# Shaping a Minibinder Against a Bradyrhizobium DUF2783 Protein

Our target was a DUF2783 domain-containing protein from Bradyrhizobium, possibly just one domain of it.

Here is the target sequence: MMRMSENEHRVVNDLVEEIMDELRGEPAAVQIKVAFAVLAKVISGAARHDPEELKRAAVELNQLMNAVQ

And here is the starting binder, 94 residues long: MSEEERREIERRIRRIREEFYEEAFELLDHGKLSSKVLLKILKNFAAIHIIEALLRHNFIDDEIEEFVENVERWHRRLRRLLKKLERRLRRRRR

Folding the sequences together gives this model.
């Protein structure tokens, strides 16, 4: 199984930049709430189409939350 | 897992989501939150929505049950932190 390629990283970075350009000018609270809403929509779609990947994301998040200690 | 156990998990997570939106989202409007606090809020938000989405599509197993327990613990920790911050923000406005 191949990991994310350098091209995939570039595509992600380009998309993030485009999104940030659309958000620039909005109050900080609005930008944060939009980011949360988009994440919730992505999570919902992932559960429908790729629940195993979402389970892997849950494992990674659990590790991140526990790493503080 | 039994249908009753699944319903109980759903109730637990729904309560956590409601508390999160009522408490964390309100603070986003009113206070300056450090990036460290914002990241904790984001992680809890993601965990809550992951569990709800998996429950909605009936993808619950023993690993997810353990994850639910961890999310409940993290939510309690987050609530304590947010209440301390809310009190400090209100006093500083005076």
């Amino acid at each position: 199984m191949m990991r994310m390629s350098e091209n995939e990283h570039r595509v992600v970075n380009d998309l993030v930049e485009e999104i940030m350009d659309e958000l620039r000018g909005e109050p900080a609270a609005v930008q944060i709430k939009v980011a949360f809403a988009v994440l919730a929509k992505v999570i919902s779609g992932a559960a429908r189409h790729d629940p195993e990947e979402l389970k892997r994301a849950a494992v990674e998040l659990n590790q991140l939350m526990n790493a503080v200690q | 897992m039994s249908e009753e156990e699944r319903r109980e998990i759903e109730r637990r997570i729904r309560r956590i989501r409601e508390e999160f939106y009522e408490e964390a989202f309100e603070l986003l409007d009113h206070g300056k939150l450090s990036s460290k606090v914002l990241l904790k809020i984001l992680k809890n938000f993601a965990a809550i929505h992951i569990i709800e989405a998996l429950l909605r599509h009936n993808f619950i197993d023993d690993e997810i049950e353990e994850f639910v327990e961890n999310v409940e613990r993290w939510h309690r920790r987050l609530r304590r932190l947010l209440k301390k911050l809310e009190r400090r923000l209100r006093r500083r406005r005076r």

The site lay on a helical stretch of the target, from Ala29 to Asn66, that mixed nonpolar, polar and charged side chains. Every structure and binding effect you will meet here was computed rather than measured.

A script chose the replacements, and each design was built on, and compared with, the best so far, which I will call the incumbent. We began with a binder that could not be placed on the target with confidence.

## 1. L42M

L42M had no appreciable effect on predicted binding. Methionine, a more flexible hydrophobic residue than leucine, lay against target Phe36 from the binder's second helix. Without a reliable starting pose, we had no leucine contacts to compare. The starting binder remained the incumbent.

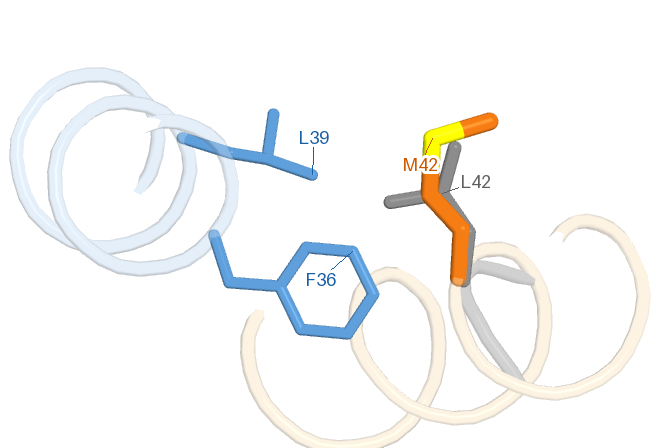
L42M near target Phe36 and Leu39, with the old side chain gray, the new one orange and target residues blue, as in every close-up. The close-ups each come from a single predicted structure, whose polar contacts are dashed; the text counts only contacts that most of the models share.

## 2. F20Y and N70A

Following F20Y and N70A, the modelled complex showed impaired binding. One replacement added a hydroxyl in the binder's first helix, and the other removed an amide from its third. The pose was uncertain before and after, so contacts could not explain the decline. Both were dropped.

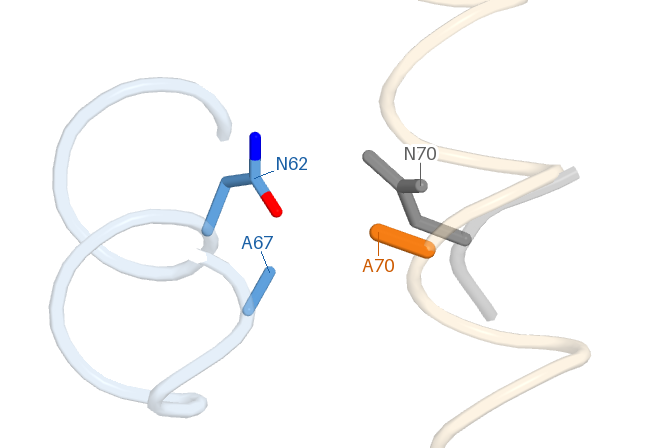
N70A with target Asn62 and Ala67.

## 3. L54A

With L54A, the predicted complex seemed more loosely bound. Alanine stripped most of a hydrophobic side chain from the binder's second helix. Perhaps that bulk was useful, but we still had no dependable pose to show how. Leucine stayed.

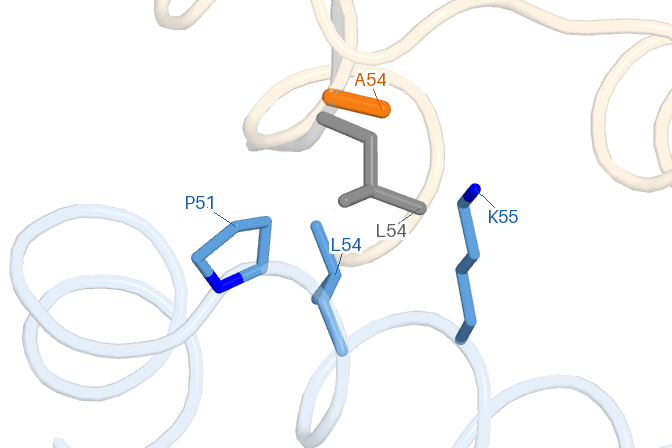
L54A with target Pro51, Leu54 and Lys55.

## 4. L54K

The L54K variant, modelled with the target, was seemingly a weaker binder. Lysine offered length but brought a positive charge, and the pose again went unresolved. Taken with alanine, this suggested that binder position 54 needed both bulk and nonpolar character. The incumbent stood.

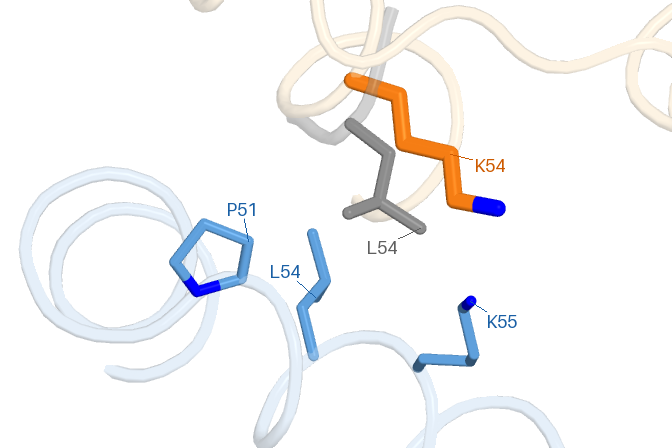
L54K with target Pro51, Leu54 and Lys55.

## 5. L28I and K43E

The variant carrying L28I and K43E behaved as an improved binder in the predictions, and now we had a pose. Ile28, in the binder's first helix, nestled against target Ala29 and Ile32, a natural nonpolar match. Glu43 reversed a charge in the second helix and only grazed target Leu61 and Leu64. We could not divide the credit, and the pair entered the new incumbent together.

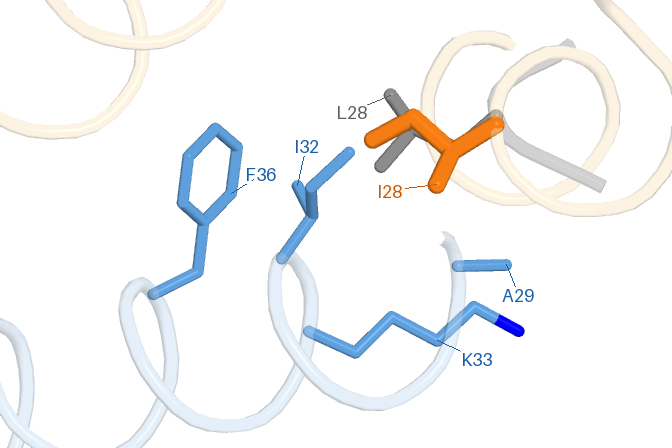
L28I with target Ala29, Ile32, Lys33 and Phe36.

## 6. H57V

The effect of H57V on predicted binding was strongly favorable. Valine, in the binder's second helix, touched the same target residues as histidine had, Ala47 and Arg48. Around it, binder Ala53 reached target Ile43, binder Phe59 reached target Glu52, and binder Leu54 traded target Lys55 for Pro51. A smaller, nonpolar side chain may have let the helix seat more snugly. This design became the incumbent.

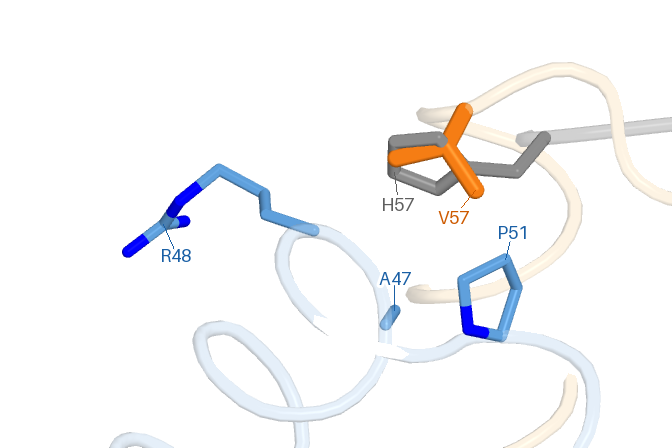
H57V with target Ala47, Arg48 and Pro51.

## 7. I28M

I28M weakened predicted binding. The binder's isoleucine had rested on target Ala29 and Ile32, whereas methionine kept Ile32 and exchanged Ala29 for Phe36. Binder Leu38 also lost touch with target Ile32. The compact, branched side chain apparently fitted this patch better, and we kept it.

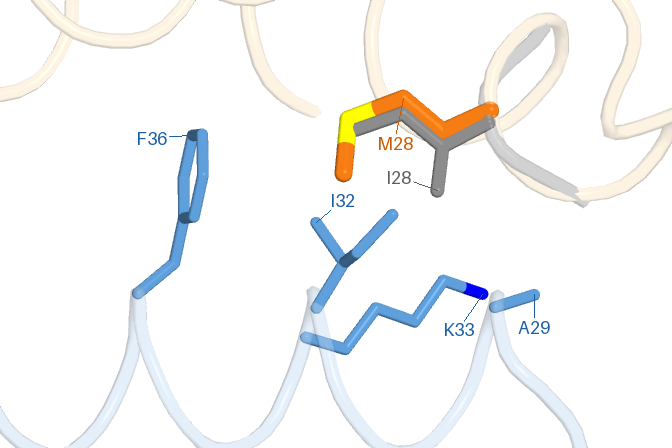
I28M with target Ala29, Ile32, Lys33 and Phe36.

## 8. D29E and N44R

Following D29E and N44R, the modelled complex showed severely impaired binding. In the binder's first helix, Glu29 preserved aspartate's salt bridge to target Lys33 and added packing against it. In the second, Arg44 leaned on target Met65, which asparagine had only brushed. These contacts did not explain the loss, and neither replacement could be singled out. Both were discarded.

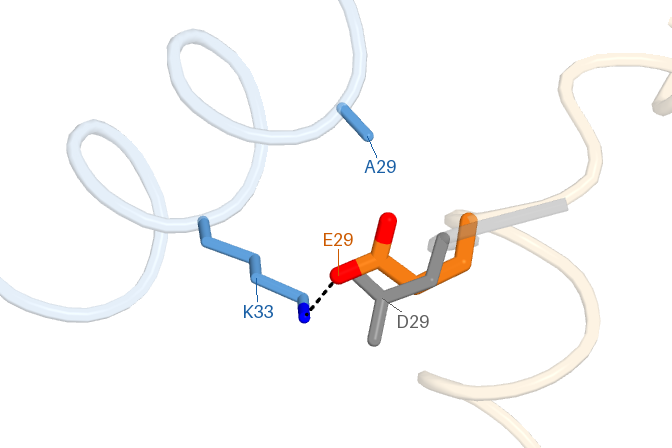
D29E with target Ala29 and Lys33.

## 9. F59A

With F59A, the predicted complex seemed more tightly bound. In the loop after the binder's second helix, phenylalanine had pressed on target Pro51, Glu52 and Lys55, while alanine merely skimmed Pro51 and Lys55.

Why would less contact help? Removing the ring may have made room, since binder Leu54 regained target Lys55 and binder Glu66 reached target Asn62. The gain came even though binder Glu63 stopped packing on Lys55 and drew near the like-charged target Glu52. Ala59 joined the incumbent.

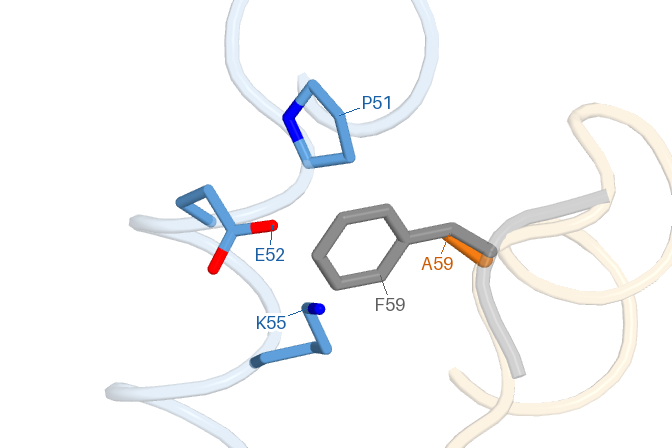
F59A with target Pro51, Glu52 and Lys55.

## 10. E63P

The E63P variant was seemingly a far weaker binder when modelled. Glu63, in the binder's loop, had formed a salt bridge with target Lys55 despite lying near Glu52. Proline made no lasting contact. The backbone of binder Ala59 gained a hydrogen bond to Lys55, but binder Glu66, Phe67 and Trp74 lost contacts with target Asn62, Leu61 and Asn66, respectively. Besides removing a charge, proline probably shifted the following helix. Glutamate stayed.

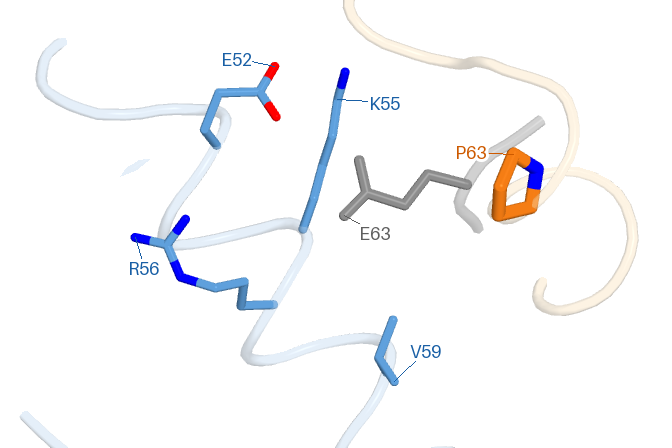
E63P with target Glu52, Lys55, Arg56 and Val59.

## 11. D61E

Variant D61E behaved as a badly compromised binder in the predictions. Asp61, in the same loop, had packed on target Lys55 and formed a salt bridge with it. Glutamate, just one methylene longer, held no stable target contact. Binder Glu63 and Ile64 also let go of Lys55, although the Ala59 backbone bond appeared again. The loop evidently needed the right reach as well as the right charge, so aspartate remained.

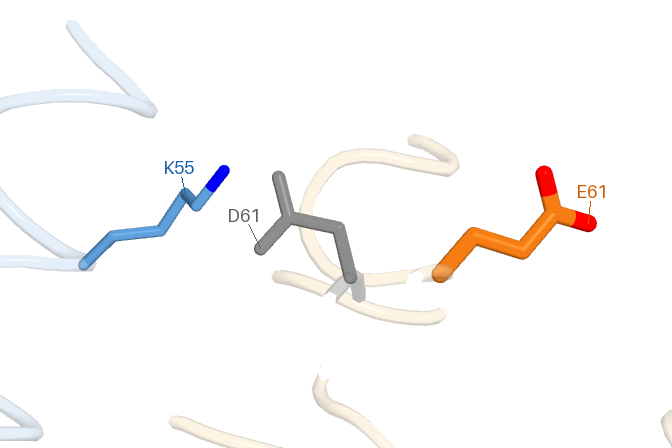
D61E with target Lys55.

## 12. I9V and H49S

The combined effect of I9V and H49S on predicted binding was detrimental. Position 9, in the binder's first helix, made no sustained target contact either way. In the second helix, His49 had covered target Ala40 and Ile43, and serine reached only Ile43. Binder Ile28 lost target Lys33, binder Phe45 lost target Leu39, and the Glu63 salt bridge broke. Lost bulk at 49 was a plausible cause, though not an isolated one. The incumbent held.

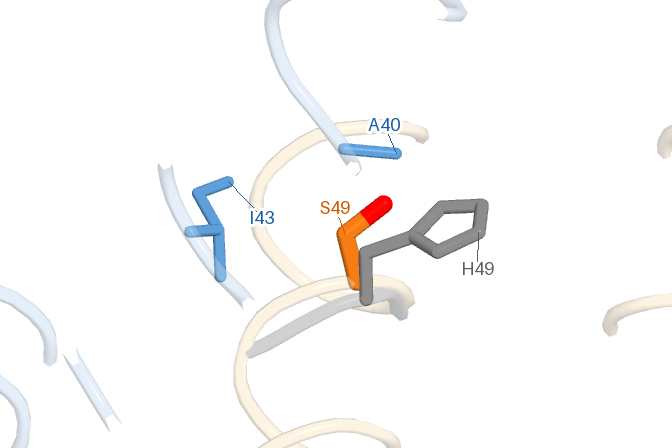
H49S with target Ala40 and Ile43.

## 13. A53S and L54E

A53S with L54E greatly weakened predicted binding, and the pose became unreliable. In the binder's second helix, Ala53 had sat on target Ile43, and Leu54 on target Pro51, Leu54 and Lys55. Polar groups were probably costly to bury against this largely nonpolar surface. That agreed with the earlier results at 54, although serine could have shared the blame. Neither replacement was kept.

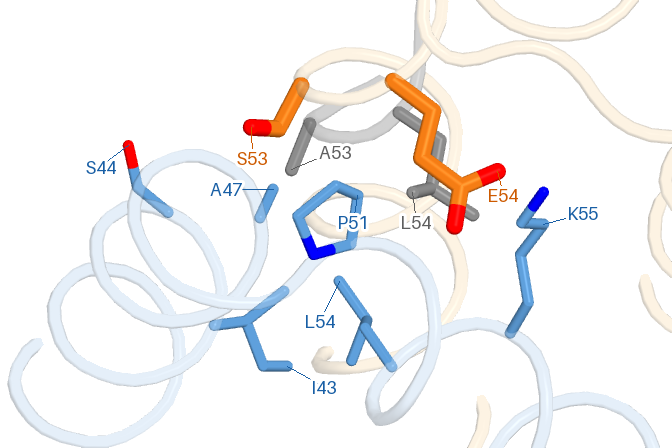
L54E and A53S, laid onto the incumbent's pose, with target Ile43, Ser44, Ala47, Pro51, Leu54 and Lys55.

## 14. E66P

Following E66P, the modelled complex showed impaired binding. Glu66, in the binder's third helix, had lain against target Asn62, and proline found no consistent partner. Binder Glu63 again lost its salt bridge to target Lys55 as the Ala59 backbone bond formed. Proline lacks the backbone hydrogen that helices use for bonding, so it may have distorted this region. We kept glutamate.

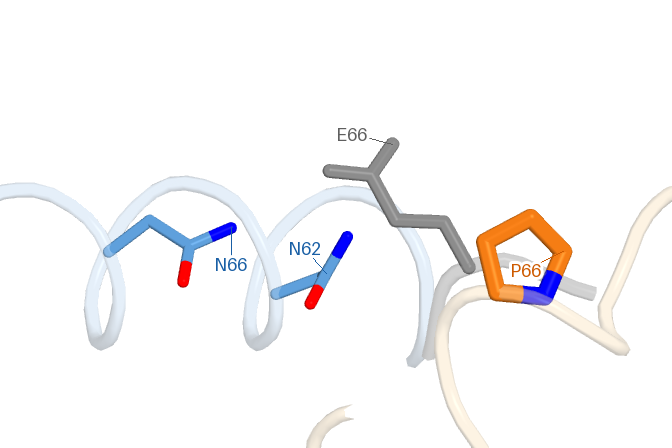
E66P with target Asn62 and Asn66.

## 15. K36R and W74H

With K36R and W74H, the predicted complex seemed more loosely bound. Neither residue at 36, in the binder's second helix, engaged the target steadily. In the third helix, Trp74 had packed on target Asn62 and Met65 and hydrogen-bonded to Asn66. Histidine kept the latter two and bonded to the Met65 backbone, but lost Asn62.

Despite some new contacts elsewhere, binder Phe45 lost target Leu39 and the Glu63 salt bridge disappeared. The smaller ring may have been responsible, but it was not tested alone. Both replacements were set aside.

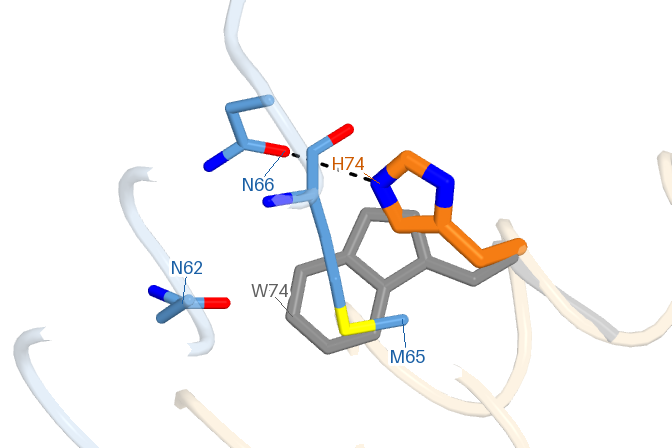
W74H with target Asn62, Met65 and Asn66.

## 16. H49F

The H49F variant, modelled with the target, was seemingly a much weaker binder. Phenylalanine retained histidine's contacts with target Ala40 and Ile43 and added Leu39. However, binder Phe45 lost both Leu39 and Ala40, and binder Ile28 lost target Lys33. Gains at binder Ile50 and Ala59 did not compensate. The larger ring probably crowded its neighbor on the second helix, and histidine stayed.

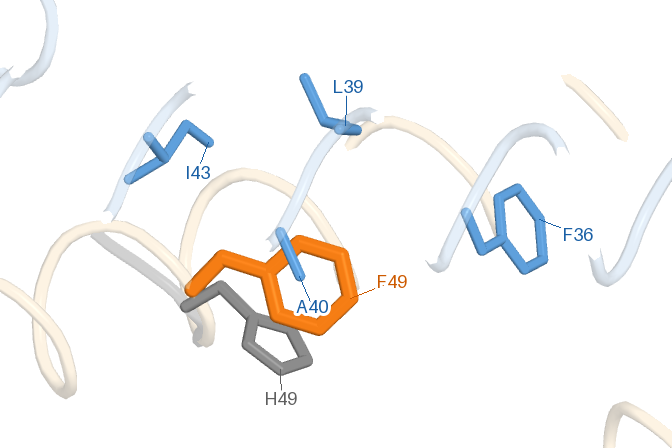
H49F with target Phe36, Leu39, Ala40 and Ile43.

## 17. E8R

Variant E8R behaved, in the predictions, as a binder roughly equivalent to the incumbent. Neither side chain at this position in the binder's first helix made lasting contact with the target, which probably explained why reversing the charge mattered so little. The incumbent was unchanged.

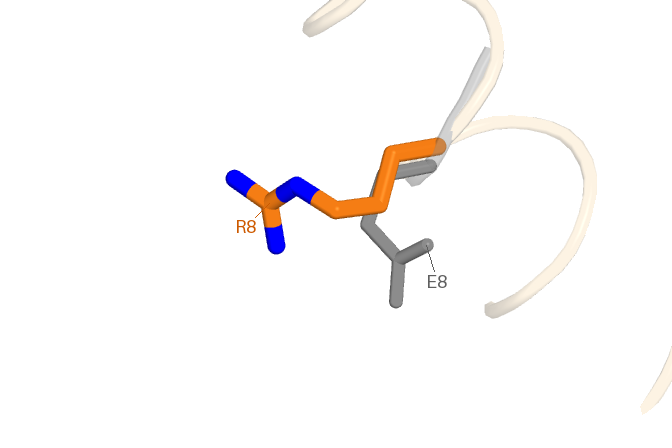
E8R, with no target residue close enough to be drawn.

## What this target asked of a binder

The best design was the ninth, carrying L28I, K43E, H57V and F59A. It had a confidently modelled interface and far better predicted binding than the start.

Here is its sequence: MSEEERREIERRIRRIREEFYEEAFELIDHGKLSSKVLLKILENFAAIHIIEALLRVNAIDDEIEEFVENVERWHRRLRRLLKKLERRLRRRRR

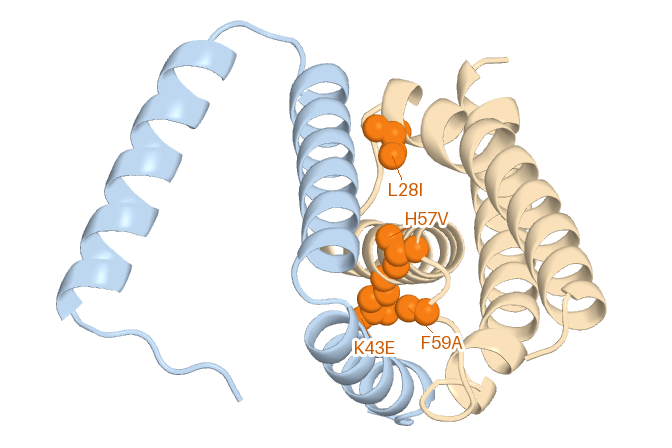
The final complex, with the target pale blue, the binder pale orange and the side chains that differ from the start as orange spheres.

So what did the predictions favor? First, closely fitted nonpolar packing. Binder Ile28 and Leu38 covered target Ile32, while binder Phe25, Ile41, Leu42 and Phe45 surrounded target Phe36, though of these six only 28 and 42 were varied. Binder His49, Ile50 and Ala53 met target Ile43, and binder Leu54 lay against target Pro51, Leu54 and Lys55. The preferred side chains were branched and hydrophobic at 28 and 54, medium-sized histidine at 49, compact valine at 57 and small alanine at 59.

Second, they favored precisely placed acids. Binder Asp29 paired with target Lys33, and binder Asp61 and Glu63 with target Lys55, with the shorter aspartate strongly preferred at 61.

Third, they favored keeping the binder's last helix against the target's far end. Binder Phe67 packed on target Ala58, Leu61 and Asn62, binder Asn70 hydrogen-bonded to target Asn62, and binder Arg73 and Trp74 to target Asn66. The broad Trp74 ring also covered target Met65.

The predictions argued against alanine or charge at binder position 54, proline at 63 or 66, methionine at 28, and phenylalanine at 49 or 59. Throughout, a side chain's own contacts were an incomplete guide, and it paid to ask what the replacement did to its neighbors.